User: What chemical problem does a minibinder face on transcription elongation factor Spt5 from Hadesarchaea archaeon?

Target: MEEGRKKKPFLFALKTTVGQEVPTAALIMTRVRKLKLPVSAVLVPPGLRGYVFVEALGETEAEGRTVAEKAKGGIKHSRELLRTPLPLSEIENFLTPRSPVAGMEVGDIVDIVAGPFKGERARITRVDGEKEEVTVELLEATVPIPLTLSASWIKIAQKKAE

Starting binder: QPPHQTIIFLPDPESDDPNIFLVVIIEGSRVRVFRFDLETGEMILLDGGRYRFRDPEGRIREIELR

This is the structural model for those sequences.
Amino acid sequence: MEEGRKKKPFLFALKTTVGQEVPTAALIMTRVRKLKLPVSAVLVPPGLRGYVFVEALGETEAEGRTVAEKAKGGIKHSRELLRTPLPLSEIENFLTPRSPVAGMEVGDIVDIVAGPFKGERARITRVDGEKEEVTVELLEATVPIPLTLSASWIKIAQKKAE
Amino acid sequence: QPPHQTIIFLPDPESDDPNIFLVVIIEGSRVRVFRFDLETGEMILLDGGRYRFRDPEGRIREIELR
């Protein structure tokens, strides 16, 4: 504490009205700029509806929280700020651009994790790196039915045999 | 479920105008950076180059556009 003159980043989750995440984040950033608050970023994560993340700088967590509370104040769709800051590890994957087809090969077995075939297993029959899509055939189908899906809808379950 | 997209609002280090800030959109391997003017509502796609921002640990990071 005596040597804690440097500000540290604290990442707080803020509840928002579902569907209002992006407009709320923009209004927070405007307020941050007008009030000159030490907020370094406002993030809208993928796949997590009704939340945005506010990165507030402070010498302590309590100071960081006070900054985030000021940043969200007076904004219609801004609701409660969750009490505990989030560790970087919970959002780090969202900050790194990654090709969704990297490492995917014809013959790989995948789990479908989104869309109408969620929960099914399939085999990759084609990879389109430019469109970031794969064509798969469901393993349990009695007739081979090709499906072209976004690569972000699948997850490698088993690499192809050699 | 909706596409996986991360949106990051950052201060624009090149501007003192509180209505101007950067919007970084990450979707798969694609990264787009816009300069946003809240007063007019305009977003201008920035072509190429490197854009610097501070991550949650306070480190300066760069995003290179292709």

Model: It must satisfy an exposed strand edge while covering greasy patches bordered by charged side chains. The starting binder pairs its first strand with the target's Val42 and Val44, and also reaches the helix carrying Met29 and the stretch around Leu95. Every structure and outcome here is computed, and none is measured.

User: Is Phe21→Leu/Leu38→Asn an improvement on the start, our first reference? The binder's Phe21 rests on the target's Ala26 and Met29, while Leu38 grazes Thr30.

Model: Yes, a predicted improvement, and it becomes the reference. Leu21 also reaches the target's Arg33, and Asn38 hydrogen-bonds to Thr30 and the Ala26 backbone. An amide plausibly suits that polar spot, though neither edit is tested alone.

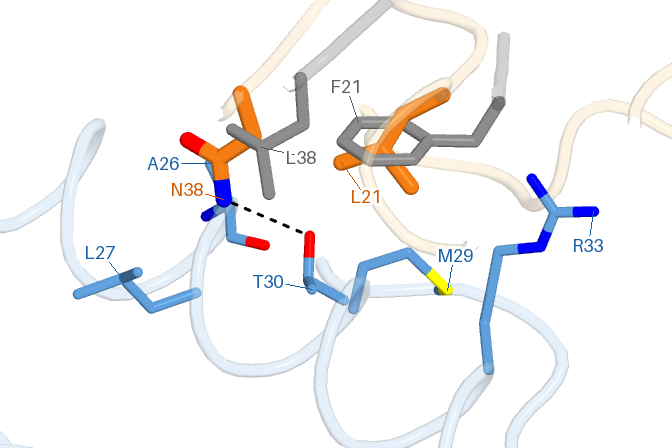
Phe21→Leu/Leu38→Asn beside the target's Ala26, Met29, Thr30 and Arg33, with old side chains gray, new ones orange and target residues blue. Here and below, any dashes link polar atoms that lie close in one sampled model; the text counts only contacts that most of the models share.

User: Would His4→Asn/Leu21→Phe/Glu64→Arg leave binding unaffected? His4 brushes the target's Pro46, Leu21 covers Ala26, Met29 and Arg33, and Glu64 has no lasting contact.

Model: No, predicted binding drops. Asn4 and Arg64 add nothing, and the binder's Phe21, Pro11 and Asp17 lose the target's Arg33. That loosening may matter, but no single edit can be blamed.

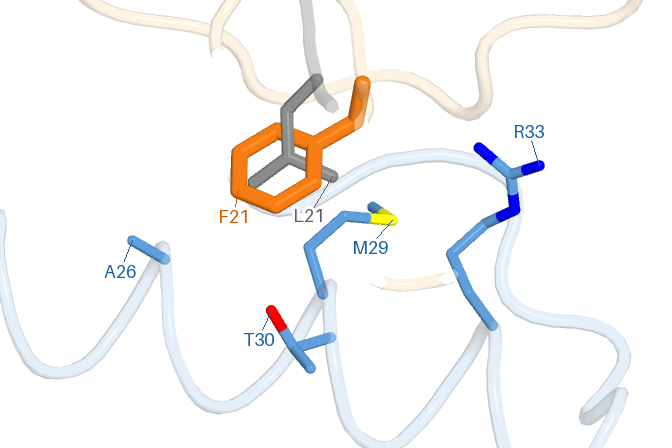
Leu21→Phe beside the target's Ala26, Met29 and Arg33.

User: Would Phe9→Met/Val31→Ser/Asp55→Glu make the binder better? Phe9 lies against the target's Val22, Ala25, Ala26 and Met29, Val31 meets Pro97, and Asp55 skims Glu55 and Leu95.

Model: Probably not; it looks unchanged in the predictions. Met9 keeps those contacts and the strand pairing and adds packing on Val42, suggesting that a flexible hydrophobe can replace the ring. Ser31 hardly reaches Pro97, and the binder's Glu55 sits clear.

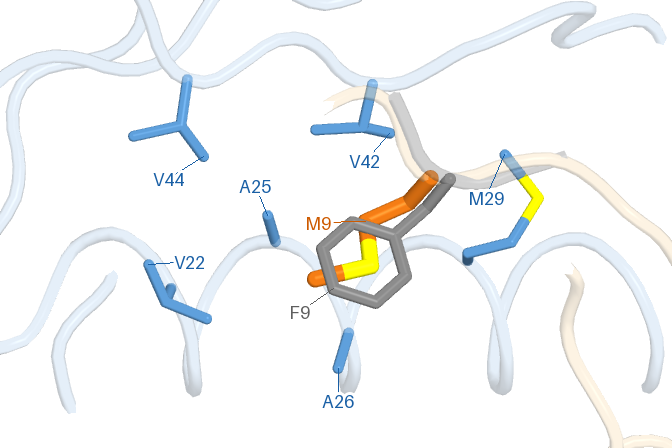
Phe9→Met among the target's Val22, Ala25, Ala26, Met29 and Val42.

User: Does Ser15→Ala/Pro18→Ala/Asn19→Tyr improve on the reference? Ser15's backbone bonds to the target's Arg33, Pro18 bonds to Thr30 and leans on Arg33 and Lys34, and Asn19 grazes Thr30.

Model: No, it's a large predicted step backward. No reliable bound arrangement emerges, so there are no contacts to interpret. The edits together may distort this binder loop.

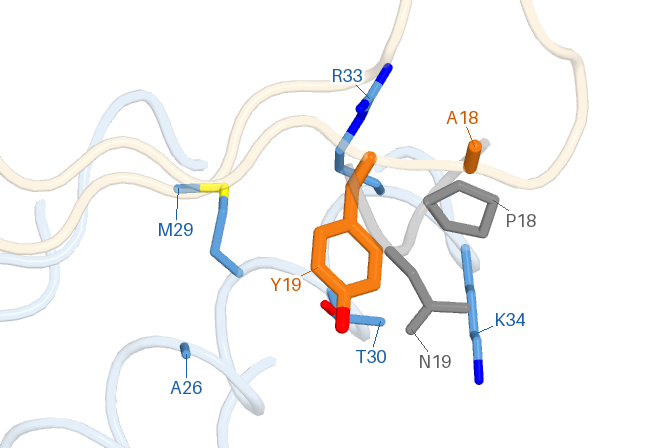
Asn19→Tyr/Pro18→Ala laid onto the reference pose, near the target's Thr30, Arg33 and Lys34.

User: Is binding indifferent to Leu21→Pro/Phe53→Leu? Leu21 covers the target's Ala26, Met29 and Arg33; Phe53 has no regular partner.

Model: No, predicted binding falls sharply. Pro21 retains only Met29, and Leu53 stays unengaged. Proline lacks a backbone NH and fits strands poorly, so it may disturb the binder's second strand.

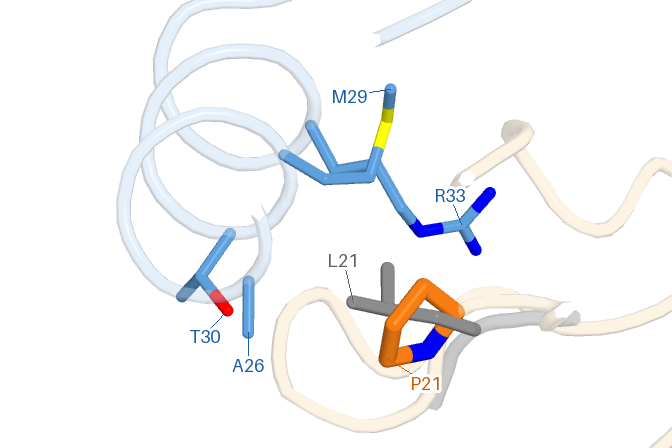
Leu21→Pro facing the target's Ala26, Met29 and Arg33.

User: Would Leu10→Gln/Pro11→Gln/Pro18→Trp help? Leu10 touches the target's Ala41, Pro11 meets Met29 and Arg33, and Pro18 meets Thr30, Arg33 and Lys34.

Model: Probably not; it looks far worse, with no dependable predicted pose. Removing both prolines while adding a bulky ring might reshape the loop, but the cause is unresolved.

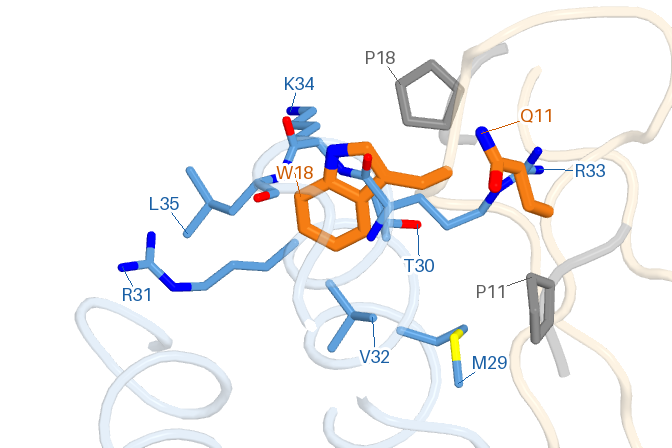
Pro18→Trp/Pro11→Gln superimposed on the reference pose, near the target's Met29, Arg33 and Lys34.

User: Is Pro18→Ser/Pro56→Arg an improvement? Pro18 has those same partners, and Pro56 sits on the target's Leu88 and Leu95.

Model: No, it's predicted to be on par. Ser18 keeps Arg33 and Lys34 but drops the Thr30 bond, so proline seems dispensable here. Arg56 trades Leu95 for a salt bridge to Glu92, perhaps an even exchange.

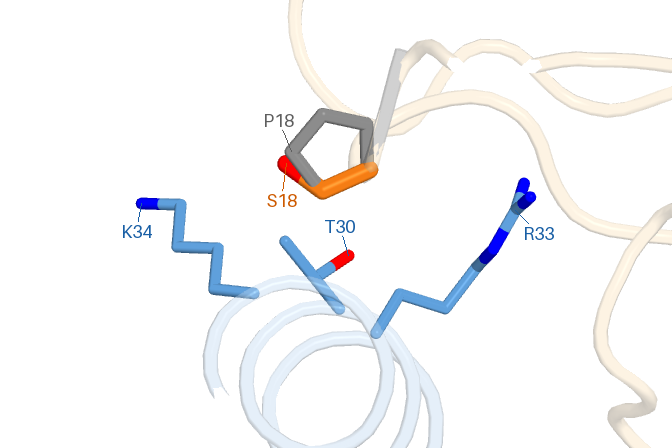
Pro18→Ser beside the target's Thr30, Arg33 and Lys34.

User: Would His4→Asn/Asp37→Asn/Gly48→Glu leave binding as it is? His4 brushes the target's Pro46, and the others make no steady contact.

Model: No, predicted binding rises, and this becomes the reference. Asn4 still only brushes Pro46, while Asn37 and Glu48 stay off the target. The contacts don't explain the gain.

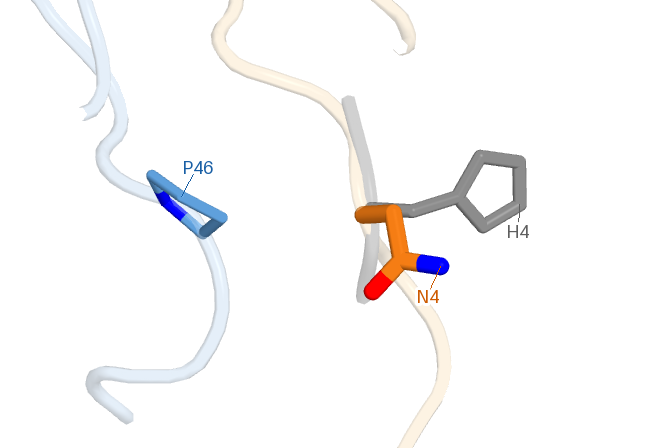
His4→Asn near the target's Pro46.

User: Would Pro11→Lys/Ile60→Thr make it better? Pro11 rests on the target's Met29 and Arg33, and Ile60 on Glu55.

Model: Probably not; predicted binding looks unchanged. Lys11 gives up Met29 but bonds to the target's Leu37 backbone, and Thr60 disengages. New packing by the binder's Tyr51 and Phe53 may compensate.

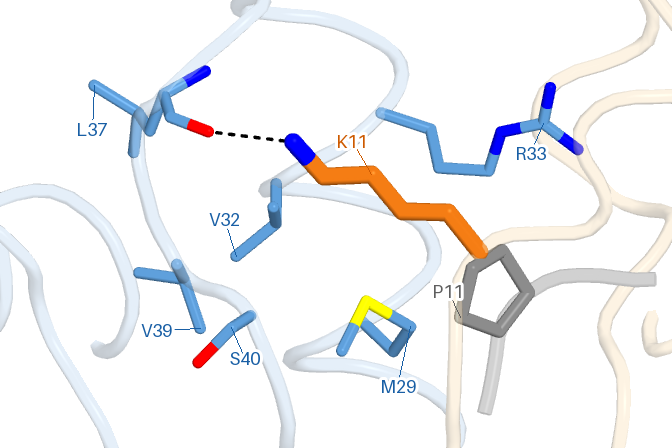
Pro11→Lys near the target's Met29, Arg33 and Leu37.

User: Does Ile26→Glu/Arg50→Lys beat the reference? Ile26 nestles against the target's Leu95 and Pro97, while Arg50 has no steady partner.

Model: No, it's a predicted step backward. Neither new residue engages, and the binder's Gly28 and Ser29 lose their backbone bonds to the target's Arg98. A carboxylate likely suits this greasy patch poorly, releasing the neighboring turn.

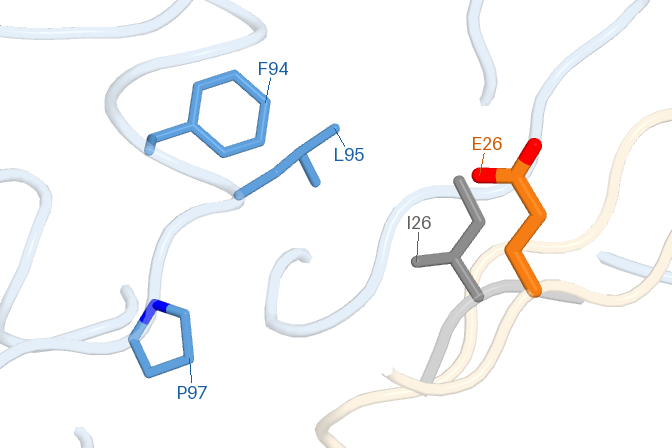
Ile26→Glu beside the target's Phe94, Leu95 and Pro97.

User: Is binding unaffected by Leu10→Gln/Leu21→Ile/Arg50→Asn? Leu10 touches the target's Ala41, Leu21 covers Ala26, Met29 and Arg33, and Arg50 remains unengaged.

Model: No, it's expected to drop. Gln10 keeps Ala41 and Asn50 stays free, but Ile21 misses Arg33 and the binder's Pro18 loses its Thr30 bond. Isoleucine's branching near the backbone may fit less well, though glutamine's polarity could also contribute.

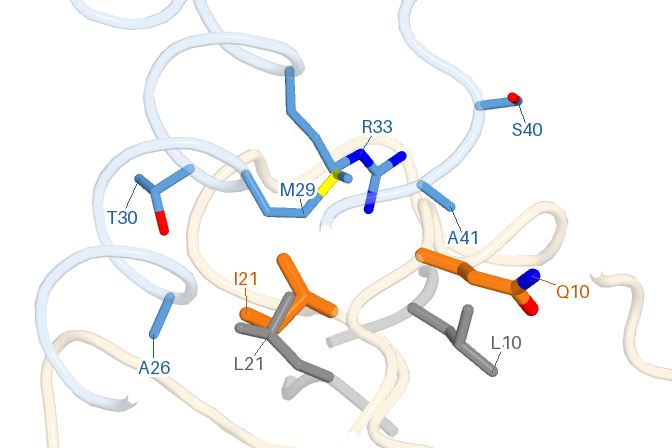
Leu21→Ile/Leu10→Gln near the target's Ala26, Met29, Arg33 and Ala41.

User: Would Pro13→Glu/Leu21→Phe/Glu62→Ala be better? Only Leu21 holds the target, again at Ala26, Met29 and Arg33.

Model: Probably, yes; predicted binding improves, making this the reference. Phe21 keeps Arg33 this time, while Glu13 and Ala62 stay clear. Some contacts lapse, but the binder's Ile8 gains Leu95, Phe9 gains Val42 and Phe53 gains Pro97, suggesting better overall seating. Leu21→Phe also appears in a weaker variant, so its effect may depend on context.

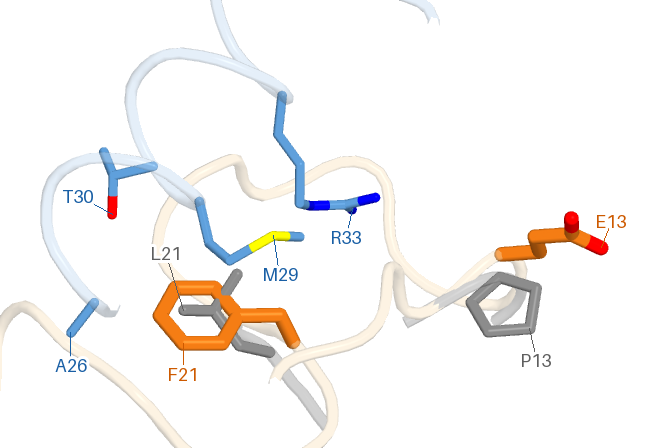
Leu21→Phe/Pro13→Glu with the target's Ala26, Met29 and Arg33.

User: Is Phe36→Met/Phe53→Glu/Ile60→Met an improvement? Phe36 grazes the target's Ala26, and Phe53 now covers Leu95 and Pro97. Ile60 meets Ala41, Glu55, Leu88 and Leu95, with a backbone bond to Glu55.

Model: No, it's a predicted setback. Met36 still grazes Ala26, but Glu53 lets go and Met60 merely skims Glu55. Uncovering the hydrophobic surface around the target's Leu95 is the likely cost.

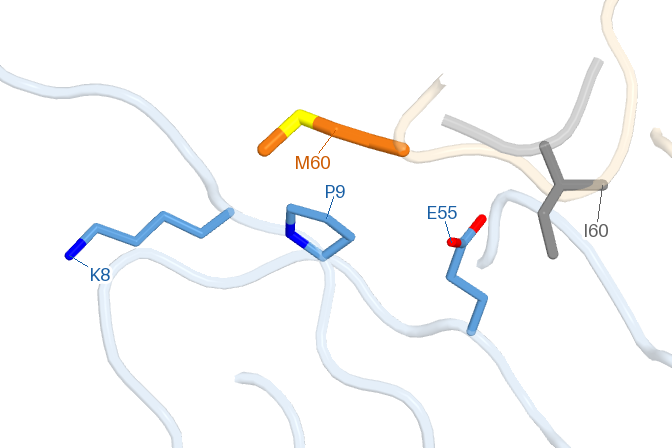
Ile60→Met near the target's Pro9 and Glu55, with the old binder laid onto the new pose.

User: Would Gln5→Leu/Ile7→Tyr/Phe53→Thr leave binding unchanged? Gln5 skims the target's Val44, Pro45 and Pro46, Ile7 pairs with the Val44 backbone, and Phe53 covers Leu95 and Pro97.

Model: No, modelled binding declines. Leu5 adds nothing, and Tyr7 keeps the pairing while reaching Val22 and the side of Val44. Thr53, however, scarcely meets Leu95, and the binder's Ile8 loses Leu43. The lost packing may outweigh the gain.

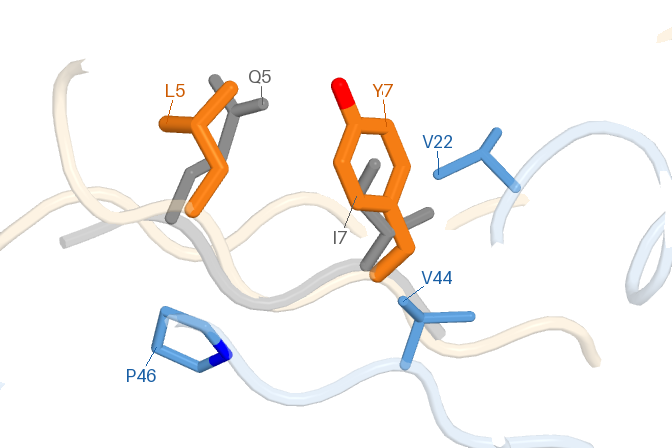
Ile7→Tyr/Gln5→Leu beside the target's Val22, Val44 and Pro46.

User: Would Thr6→Gln/Ile8→Val/Arg59→Leu help? Thr6 lies on the target's Phe94 and bonds to its backbone, Ile8 meets Leu43 and Leu95, and Arg59 meets Pro9 and Leu57.

Model: Probably not; the prediction is much worse. Gln6 keeps the bond and Leu59 shifts to Ala41, Glu55 and Leu95, but Val8 hardly reaches Leu43 and loses Leu95. The shorter side chain may leave a central gap, though it isn't tested alone.

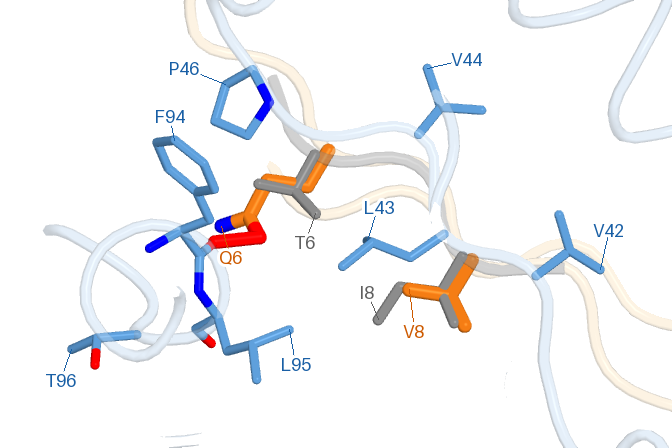
Thr6→Gln/Ile8→Val near the target's Leu43, Pro46, Phe94 and Leu95.

User: Does Thr6→Met/Asn19→His/Gly58→Ile improve matters? Thr6 bonds to the target's Phe94 backbone and Asn19 to Thr30, while Gly58 skims Pro9, Glu55 and Leu88.

Model: No, it's a computed step backward. Met6 spreads over Leu43, Pro45, Pro46 and Phe94, His19 only rests on Thr30, and Ile58 stays clear. Both hydrogen bonds vanish, and extra packing apparently fails to make up for the losses.

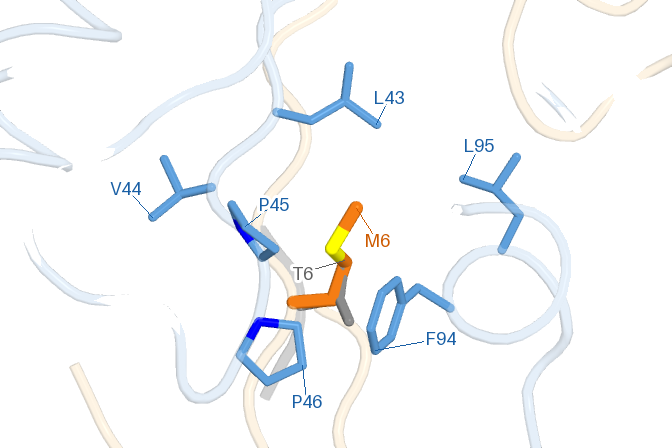
Thr6→Met among the target's Leu43, Pro45, Pro46 and Phe94.

User: Would Asp16→Glu/Ile26→Phe leave binding unaffected? Asp16 brushes the target's Arg33, and Ile26 sits on Leu95 and Pro97.

Model: No, predicted binding drops. Glu16 changes little, and Phe26 adds Thr96. Despite new contacts near the binder's N-terminus, its Thr6 stops packing on Phe94 and its Ile8 on Leu95, so the ring may crowd them out.

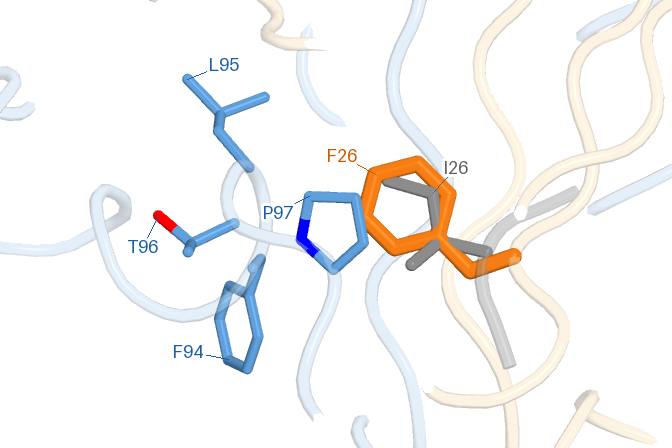
Ile26→Phe against the target's Leu95, Thr96 and Pro97.

User: Would Asp12→Ser/Arg59→Ala make the binder better? Asp12's backbone bonds to the target's Arg33, and Arg59 lies on Pro9 and Leu57.

Model: Probably not; it's predicted to be about equal. Ser12 keeps the bond, which needs only backbone, and Ala59 retains Pro9. A new salt bridge from the binder's Arg54 to the target's Glu55 may offset lost packing.

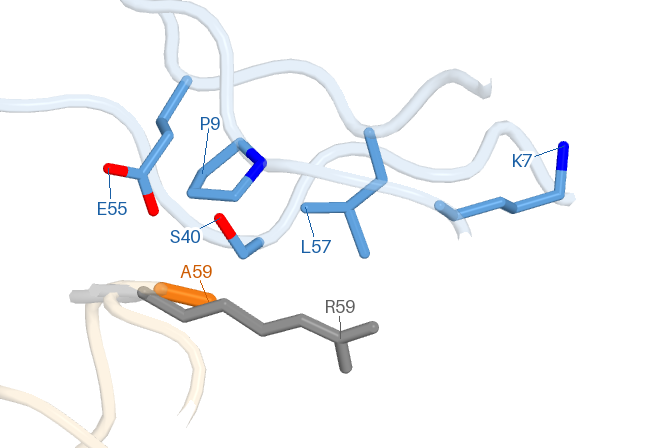
Arg59→Ala near the target's Pro9, Glu55 and Leu57.

User: Is Ile7→Val/Ser15→Val/Ile60→Val an improvement? Ile7 and Ser15 bond through their backbones to the target's Val44 and Arg33, respectively, and Ile60 meets Ala41, Glu55, Leu88 and Leu95.

Model: No, it's predicted to be a step back. The backbone bonds survive, but Val60 misses Leu88, as does the binder's Arg54, and its Phe53 leaves Pro97. The smaller side chain may loosen that loop, although the edits aren't separated.

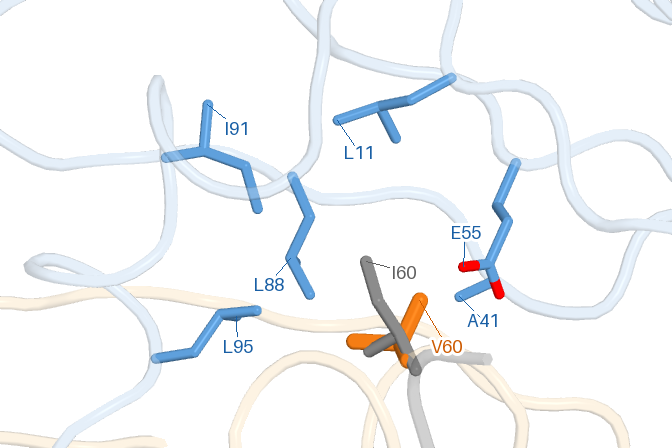
Ile60→Val near the target's Ala41, Glu55, Leu88 and Leu95.

User: Which design comes out best?

Model: The one carrying His4→Asn/Pro13→Glu/Asp37→Asn/Leu38→Asn/Gly48→Glu/Glu62→Ala, with Phe21 restored. It is predicted to bind far better than the start, with a confidently modelled interface.

Final binder: QPPNQTIIFLPDEESDDPNIFLVVIIEGSRVRVFRFNNETGEMILLDEGRYRFRDPEGRIRAIELR

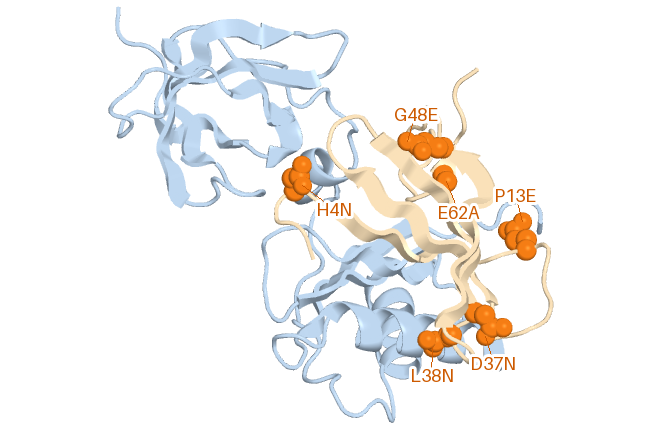
The whole final complex, with the target pale blue, the binder pale orange and side chains that differ from the start as orange spheres.

User: What does this target want from a binder?

Model: The predictions favor a strand whose positions 7 and 9 pair with the target's Val44 and Val42. They favor hydrophobic side chains around it: Phe or Met at binder position 9 and Phe or Leu at 21 against the target's Met29 helix, with Ile8, Ile26, Phe53 and Ile60 gathered around the target's Leu95.

At the rim, they favor hydrogen bonding: the binder's Thr6 to the target's Phe94 backbone, Asn19 and Asn38 to Thr30, and loop backbone to Arg33 and Arg98.

They disfavor proline at binder position 21, charge or extra bulk at 26, a shorter side chain at 8, polar residues at 53 once it engages, and wholesale changes to the loop facing the target's Arg33. Since every variant combines edits, these preferences remain inferences.